User: My target is a bacterial DUF1810 domain-containing protein: MTDTFNLDRFLTAQERDYAAALSELGTGFKASHWIWYIFPQHVDLGRSATARLYGIASLQEAAAYFHHPVLGARLIEATEAALASGVTDPTALFGSPDDLKVRSCLTLFLEVEPGEETLARALTTFYGGRRDEKTLDLLYPDRVAEGDGDDDGPSAQLTEKARHSDQKAGNPSHEANGSEATLKS

My starting design is an 88-residue minibinder: PPEGLEGYSREERKKRRKRLYLILFREYYSYLDAYEEYVGYVLEKVREYGVINEEDIEEIRKKFKDIKDIVFGALKDLLDLNERILLR

The two are predicted to dock like this:
């Protein structure tokens, strides 16, 4: 079968990093850089060369990824490892802004398989069940807004995941957690 | 450093130093990633104004990715060195 979507790019990228990613997820602390090709998101959510290289351009590509015997299984396994860590704060587990990329990834693949229990449980545990509206808008451009179509309302603005490079909302450059913690002592 | 480090075993002190390095490394990577995304955002705006063509935009985007990869490789080498020499 031809690889219409070039899914091999994900297998190649994962070849060195998957075992480490799984270990880090299980311990509750993402320490290395593998987010784009282990929890892929819609291609139009990112502006960097890396984010675009590993972006998924359509629901058809997402379905091919999810039904791929290696890639789909790894997405589930990695999500299970994250859940098993016991860490429920996605910023503590994944770091910012990678926590936002995981939400986008879960949203994307739950549109492929809405009944997938592991992905749904992760969305609930880490994000209160709130899907990434920007992913849904990209998948369904004719979508009728239920209070999120325009200026949304105060609560949507307070979550604000859709502004500019909002995959980095809660921008960690001054988020007091990791960078203020210890490196100055 | 805190004066009371005598209360921690040698192995515990190694774990704490390794954790601190991992936090630092993740923060630097996140900062570089955010910077590259911001560059991508600026390039999209410049394209919308019709100032530069898509080939020039992609060349610039690639240069920033290459710079990020170089800095990132150096940080990874530092972590590996610390693991072998300073954090044993």
């Amino acid at each position: 079968m031809t690889d219409t979507f070039n899914l091999d790019r994900f297998l190649t990228a994962q070849e060195r990093d998957y075992a480490a990613a799984l270990s880090e997820l299980g311990t509750g602390f993402k320490a290395s850089h593998w987010i784009w090709y282990i929890f892929p998101q819609h291609v139009d959510l990112g502006r960097s060369a890396t984010a675009r290289l590993y972006g998924i351009a359509s629901l058809q590509e997402a379905a091919a990824y999810f039904h791929h015997p290696v890639l789909g299984a790894r997405l589930i396994e990695a999500t299970e490892a994250a859940l098993a860590s016991g860490v429920t704060d996605p910023t503590a587990l994944f770091g910012s802004p990678d926590d936002l990329k995981v939400r986008s990834c879960l949203t994307l693949f739950l549109e492929v398989e809405p009944g997938e229990e592991t992905l749904a449980r992760a969305l609930t545990t880490f994000y209160g069940g709130r899907r990434d509206e920007k992913t849904l808008d990209l998948l369904y451009p004719d979508r009728v807004a239920e209070g999120d179509g325009d200026d949304d309302g105060p609560s949507a603005q307070l979550t604000e995941k859709a502004r500019h490079s909002d995959q980095k909302a809660g921008n960690p450059s001054h988020e007091a957690n990791g960078s203020e913690a210890t490196l100055k002592s | 450093p805190p004066e009371g480090l005598e209360g921690y075993s040698r192995e515990e002190r190694k774990k704490r130093r390794k954790r601190l390095y991992l936090i630092l490394f993740r923060e630097y990577y996140s900062y570089l990633d955010a910077y590259e995304e911001y560059v991508g955002y600026v390039l999209e705006k410049v394209r919308e104004y019709g100032v530069i063509n898509e080939e020039d935009i992609e060349e610039i985007r690639k240069k920033f990715k290459d710079i990020k990869d170089i800095v990132f490789g150096a940080l990874k080498d530092l972590l590996d060195l610390n693991e072998r020499i300073l954090l044993r």

How does it sit?

Expert: All structures and outcomes here come from computation, not experiment. The binder lies with its first helix across the target. At one end, its Arg19, Leu22, Ile23 and Arg26 gather around target Phe29. Midway, its Tyr29 and Asp33 meet target His33 and Trp36. Farther along, its Glu37 hydrogen-bonds to the target loop at Arg47 and Ser48. This is our first baseline, the best design so far.

User: Would a binder with Ile23 mutated to Trp bind the target better or worse than the baseline?

Expert: Neither; it is predicted to be about the same. Both side chains rest against target Phe29, and the larger ring finds no additional partner. Ile23 stays.

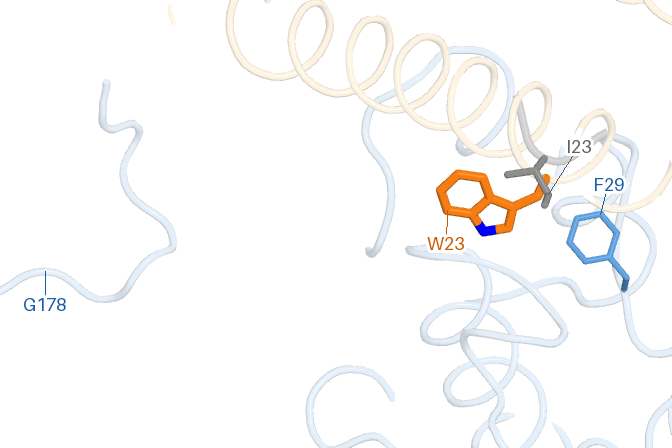
Ile23 to Trp near target Phe29, with the old side chain gray, the new one orange and target residues blue. Throughout, dashed lines are the polar contacts of just the one model drawn; the description keeps to bonds found in a majority of the models.

User: Briefly: Leu24 to His, Glu36 to Leu and Phe72 to Leu?

Expert: They greatly impair predicted binding and are dropped. In the baseline, Glu36 touches target Ser48 and Phe72 touches target His33, while Leu24 has no steady partner. The variant cannot be placed reliably, and no single mutation can be blamed.

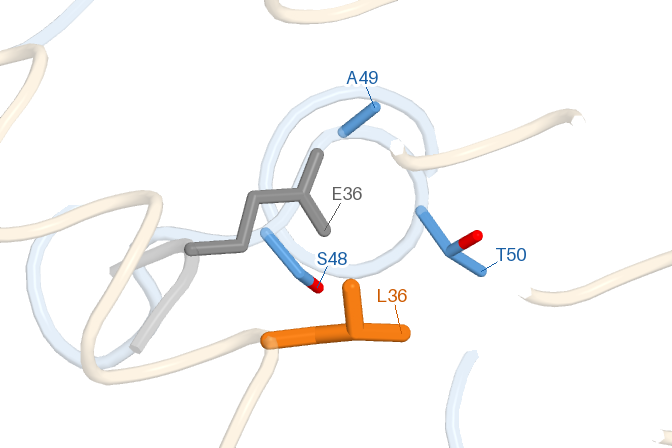
Glu36 to Leu beside target Ser48, Ala49 and Thr50.

User: Assume Phe25 to Lys is introduced. Is binding predicted to drop?

Expert: No, it is predicted to rise. Phe25 makes no lasting contact, whereas lysine reaches target Ala31. The binder shifts, bringing its Glu44 against target Arg47 while its Glu36, Arg61 and Phe72 lose contacts. A flexible, polar side chain may suit this target loop better, though the shift could also contribute. Lys25 enters the baseline.

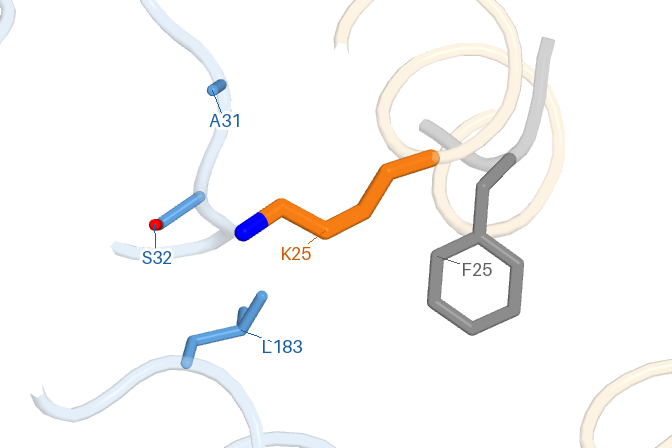
Phe25 to Lys beside target Ala31 and Ser32.

User: Where does a variant with Arg19 to Tyr, Asp33 to Gly and Glu37 to Arg land?

Expert: Far below the baseline in predicted binding, with no dependable placement. The original residues touch target Phe29, Trp36 and the Arg47 loop, respectively. Arginine cannot accept hydrogen bonds as Glu37 does, and glycine may loosen the helix, but this step doesn't separate those possibilities.

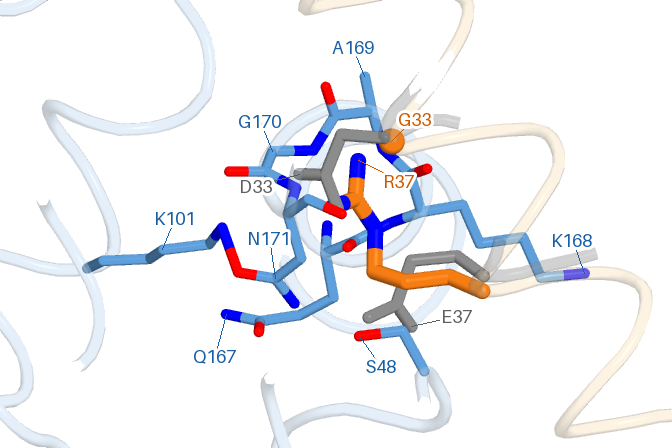
Glu37 to Arg and Asp33 to Gly, with target residues including Ser48 and Lys101.

User: Would the Tyr8 to Glu variant bind better or worse?

Expert: Better, by prediction, so it carries forward. Position 8 lies in a binder loop, and neither residue there steadily touches the target. The binder repositions, but contacts at this site don't explain the gain.

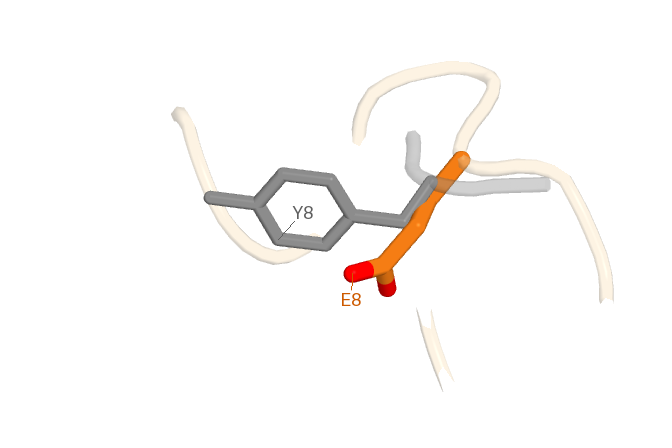
Tyr8 to Glu, with no target residue near enough to show.

User: What do Lys25 to Gln, Ser30 to Leu and Asp33 to Asn do to binding?

Expert: They sharply impair it in the prediction, so the baseline stands. The original residues hydrogen-bond to target Ser32, the Ser96 backbone and His33, respectively, and all those bonds disappear as the binder moves. Leu30 settles against target Gly95, Ser96 and Asp98, and Asn33 still touches target Trp36, but this packing and new contacts elsewhere apparently don't compensate.

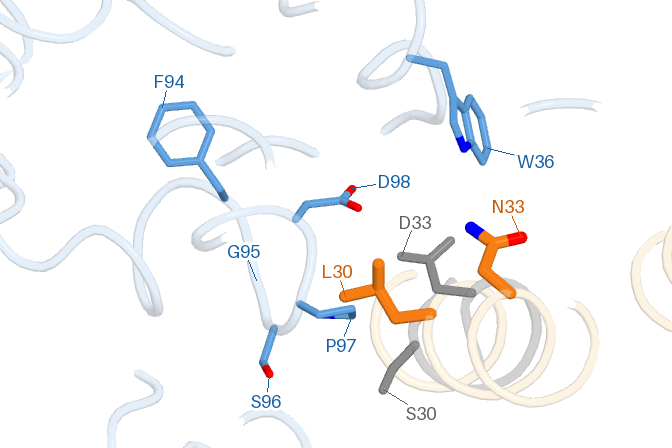
Ser30 to Leu and Asp33 to Asn near target Trp36 and the stretch from Phe94 to Asp98.

User: Suppose Leu22 to Gly, Tyr31 to Phe and Glu48 to Arg come next. Does binding drop?

Expert: Yes, it is predicted to drop, and none is kept. Leu22 lies against target Phe29 and Ala31, whereas glycine only grazes Phe29. The binder shifts, and its Lys25 loses its contact with target Ala31 and its hydrogen bond to target Ser32. Binder positions 31 and 48 make no steady contact, so losing the leucine is a plausible but unproven cause.

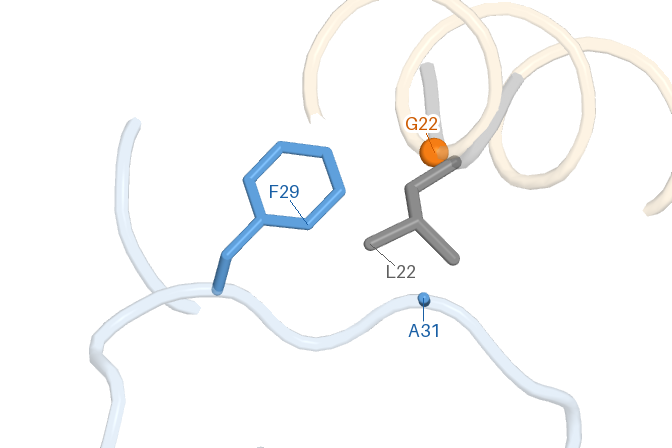
Leu22 to Gly beside target Phe29 and Ala31.

User: Where does Arg26 to Leu land relative to the baseline?

Expert: Far below it, the prediction says. Arg26 lies against target Phe29 and Gly95 and hydrogen-bonds to the backbone of target Lys30, Ala92 and Leu93, bridging two stretches of chain. Leucine's side chain cannot donate those bonds, which probably explains why no convincing bound arrangement emerges.

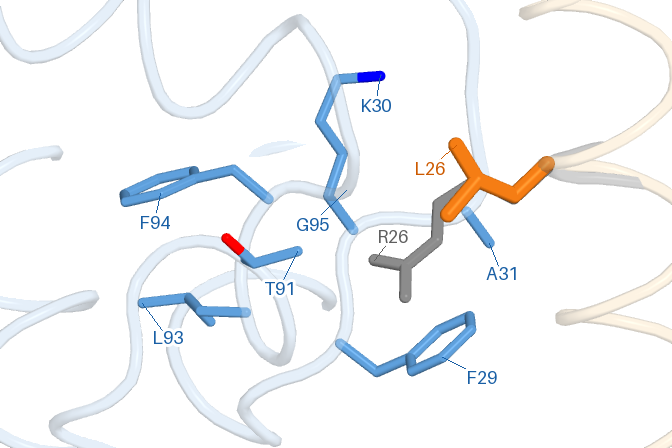
Arg26 to Leu among target Phe29, Lys30, Leu93 and Gly95.

User: Would Arg19 to Met, Ser30 to Lys and Ile52 to Asp be better or worse?

Expert: Better in predicted binding, and all three join the baseline. Arg19 has by now lost steady contact, while methionine nestles against target Phe29, a natural pairing of sulfur and an aromatic ring. Binder Lys30 gives up serine's hydrogen bond and only brushes target Ser96 and Pro97. Binder loop position 52 has no steady partner either way. Met19 may be responsible, but the binder also shifts and the mutations aren't separated.

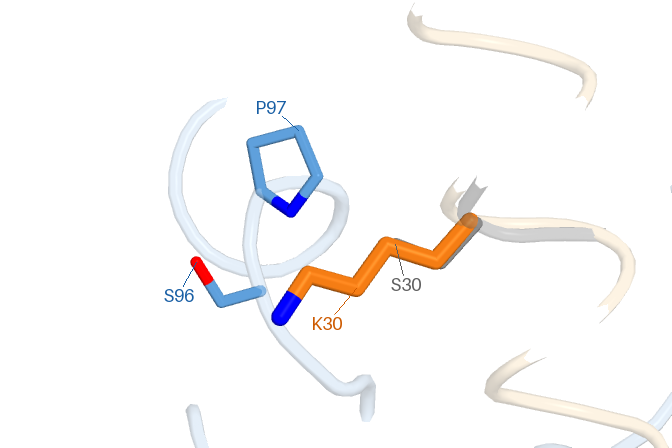
Ser30 to Lys beside target Ser96 and Pro97.

User: Briefly: Tyr29 to Glu, Lys30 to Trp and Glu37 to Lys?

Expert: They severely impair modelled binding, leaving the placement uncertain. The variant removes the ring that rests on target His33 and puts a positive charge where Glu37 meets target Arg47 and Ser48. Either could hurt, as could tryptophan's bulk.

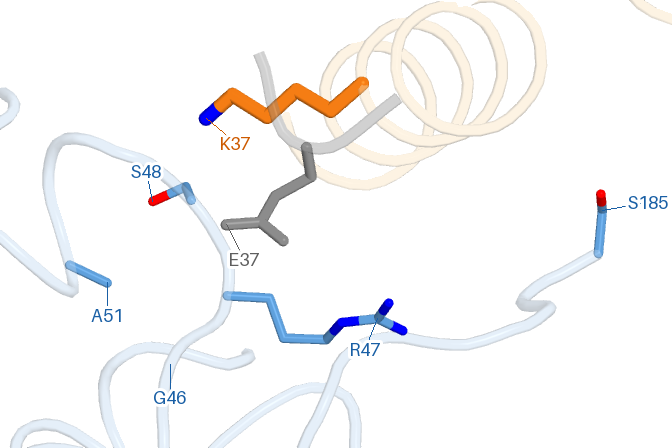
Glu37 to Lys near target Gly46, Arg47 and Ser48.

User: Assume Arg26 to Val, Tyr29 to His and Glu37 to Gln. Is binding expected to fall?

Expert: Yes, it is expected to fall steeply, and no trustworthy complex forms. This step alters the binder's partners for target Phe29, His33 and the Arg47 loop at once. Glutamine can still hydrogen-bond, but with Arg26 also gone, we can't tell whether position 37 needs its charge.

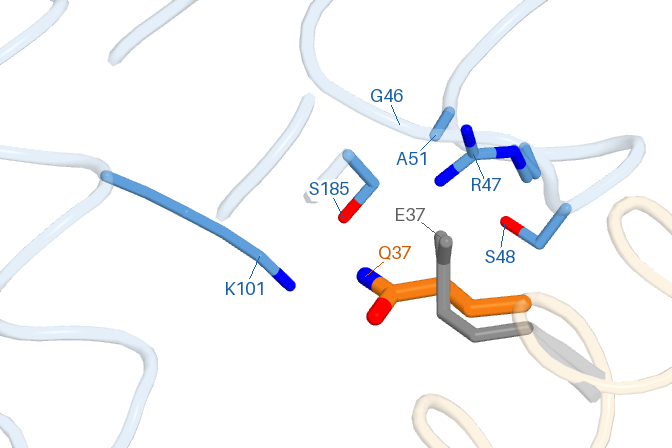
Glu37 to Gln near target Gly46, Arg47 and Ser48.

User: Where does Arg26 to Val land alone?

Expert: Far below the baseline in computed binding, again without a reliable fit. Short, nonpolar valine cannot reproduce arginine's bonds to the target backbone. This mutation alone could account for the previous step's loss.

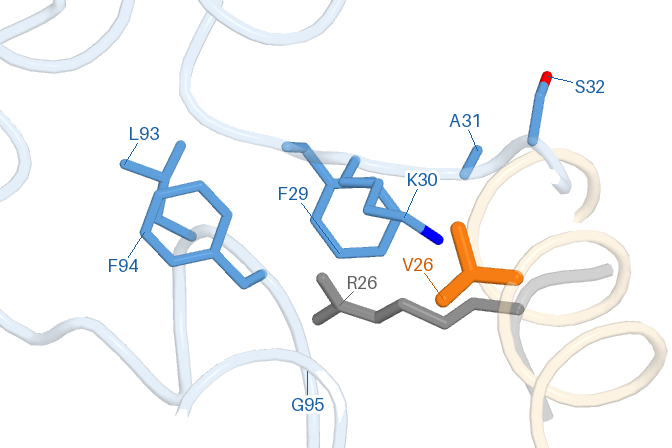
Arg26 to Val among target Phe29, Lys30, Leu93 and Phe94.

User: Would a variant with Leu22 to Val, Lys30 to Arg and Asp33 to Pro bind better or worse?

Expert: Much worse, by prediction, with no settled position on the target. Asp33 hydrogen-bonds to target His33 and touches target Trp36; proline cannot make that bond and tends to kink a helix. Valine also has less reach toward target Phe29 and Ala31. Proline is a likely suspect, though it isn't tested alone.

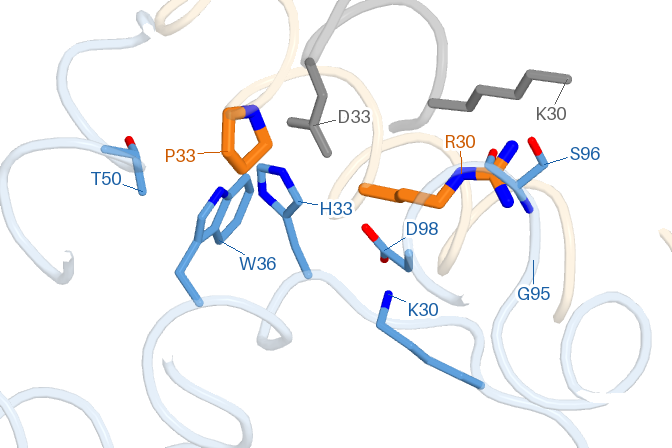
Lys30 to Arg and Asp33 to Pro near target His33, Trp36, Ser96 and Asp98.

User: And Arg26 to Leu on the current baseline?

Expert: It again greatly impairs predicted binding. Here Arg26 also touches target Phe94, and without it the binder can't be placed with confidence. The mutations gained since apparently cannot replace its backbone bonds.

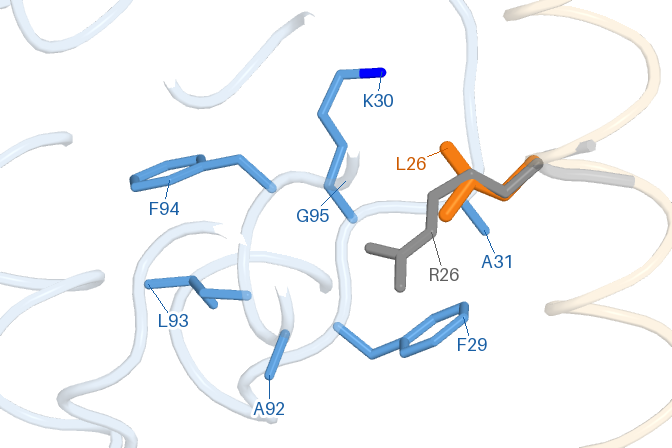
Arg26 to Leu among target Phe29, Lys30, Ala92, Leu93 and Phe94.

User: Suppose Lys25 to Gln comes by itself. Does binding drop?

Expert: No, it is predicted to stay level, and Lys25 remains. Glutamine still touches target Ala31 and Ser32 but loses the hydrogen bond, while binder Tyr29 picks up contact with Ser32. Neither that bond nor the charge seems essential. The earlier loss involving Gln25 may therefore owe more to Leu30 or Asn33, although that baseline differs.

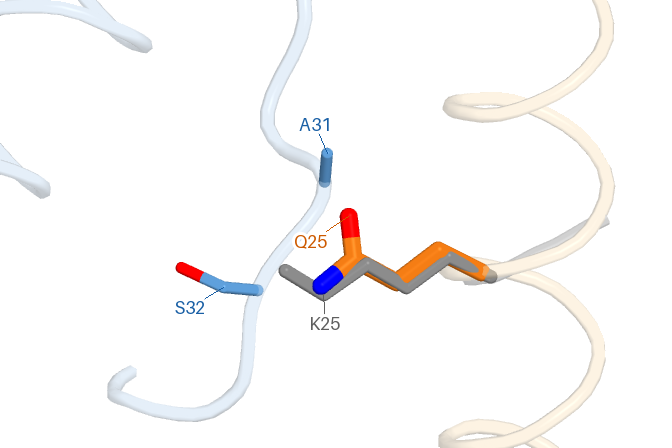
Lys25 to Gln beside target Ala31 and Ser32.

User: Where does Met19 to Trp land?

Expert: On par in predicted binding, so Met19 stays. Tryptophan also leans on target Phe29, while binder Arg26 loses touch with target Phe94. As at position 23, extra bulk brings no evident benefit.

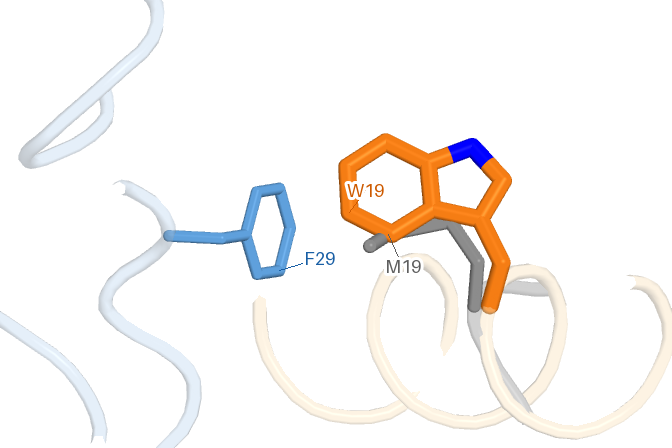
Met19 to Trp beside target Phe29.

User: Would the Tyr41 to Glu variant bind better or worse?

Expert: Neither; the prediction is about the same, and Tyr41 stays. Both residues lie against target Arg47, but glutamate forms no salt bridge despite the opposite charges. Binder Glu44 already makes one there, perhaps leaving little to gain. The contact between Arg26 and target Phe94 slips again.

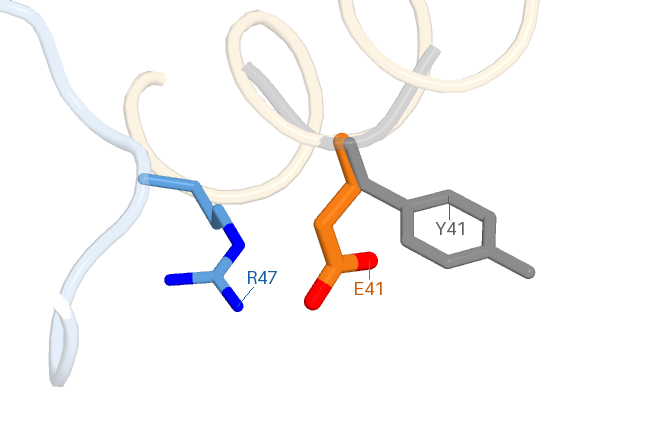
Tyr41 to Glu beside target Arg47.

User: Briefly: Arg26 to Lys, Lys30 to Ile and Glu44 to Leu?

Expert: They heavily impair predicted binding and give no credible complex. Lysine keeps the charge but lacks arginine's broad, flat head, which can bond to several backbone oxygens at once. Leu44 also removes the salt bridge to target Arg47, so the loss can't be assigned to lysine alone.

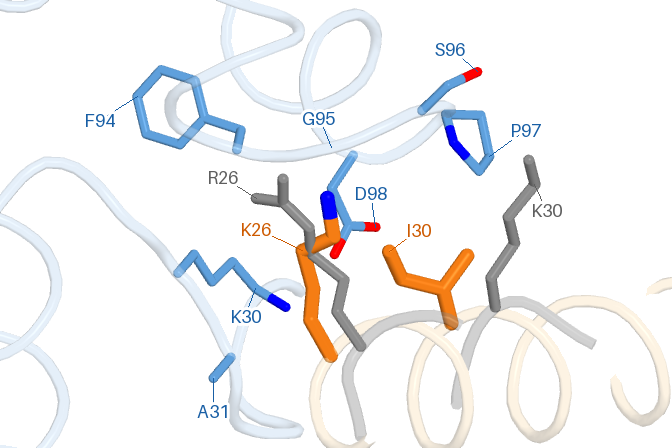
Arg26 to Lys and Lys30 to Ile near target Lys30, Phe94, Gly95 and Ser96.

User: Which design is best overall?

Expert: The one carrying Tyr8 to Glu, Arg19 to Met, Phe25 to Lys, Ser30 to Lys and Ile52 to Asp. It has a confidently modelled interface and is predicted to bind far better than the start: PPEGLEGESREERKKRRKMLYLILKREYYKYLDAYEEYVGYVLEKVREYGVDNEEDIEEIRKKFKDIKDIVFGALKDLLDLNERILLR

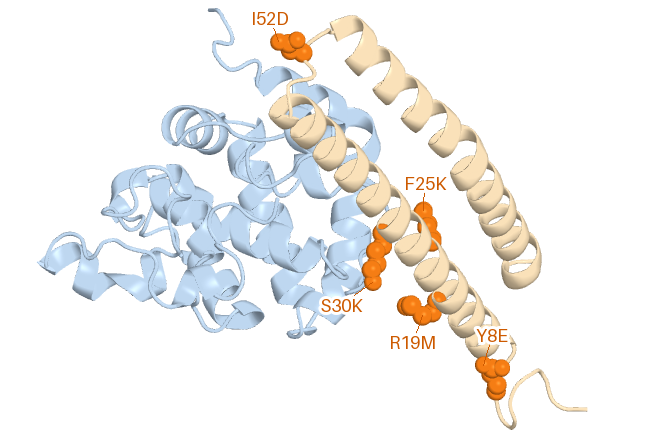
The final complex, with the target pale blue, the binder pale orange and side chains that differ from the start as orange spheres.

User: What does this target want from a binder?

Expert: The predictions favor one helix running from target Phe29 to target Arg47. The clearest requirement is arginine at binder position 26, bonding to the target backbone. Around target Phe29, they favor hydrophobic side chains at binder positions 19, 22 and 23, with no gain from tryptophan at 19 or 23. Position 25 does well with a long polar residue, either lysine or glutamine.

Farther along, they favor keeping binder Tyr29 and Asp33 at the target's His33 and Trp36 patch, Glu37 accepting hydrogen bonds from the target's Arg47 loop, and Glu44 pairing with that arginine, although this evidence comes from combined mutations. Position 41 tolerates tyrosine or glutamate. The predictions argue most firmly against aliphatic replacements for Arg26, and more tentatively against a positive charge at 37 or glycine or proline within the binding helix.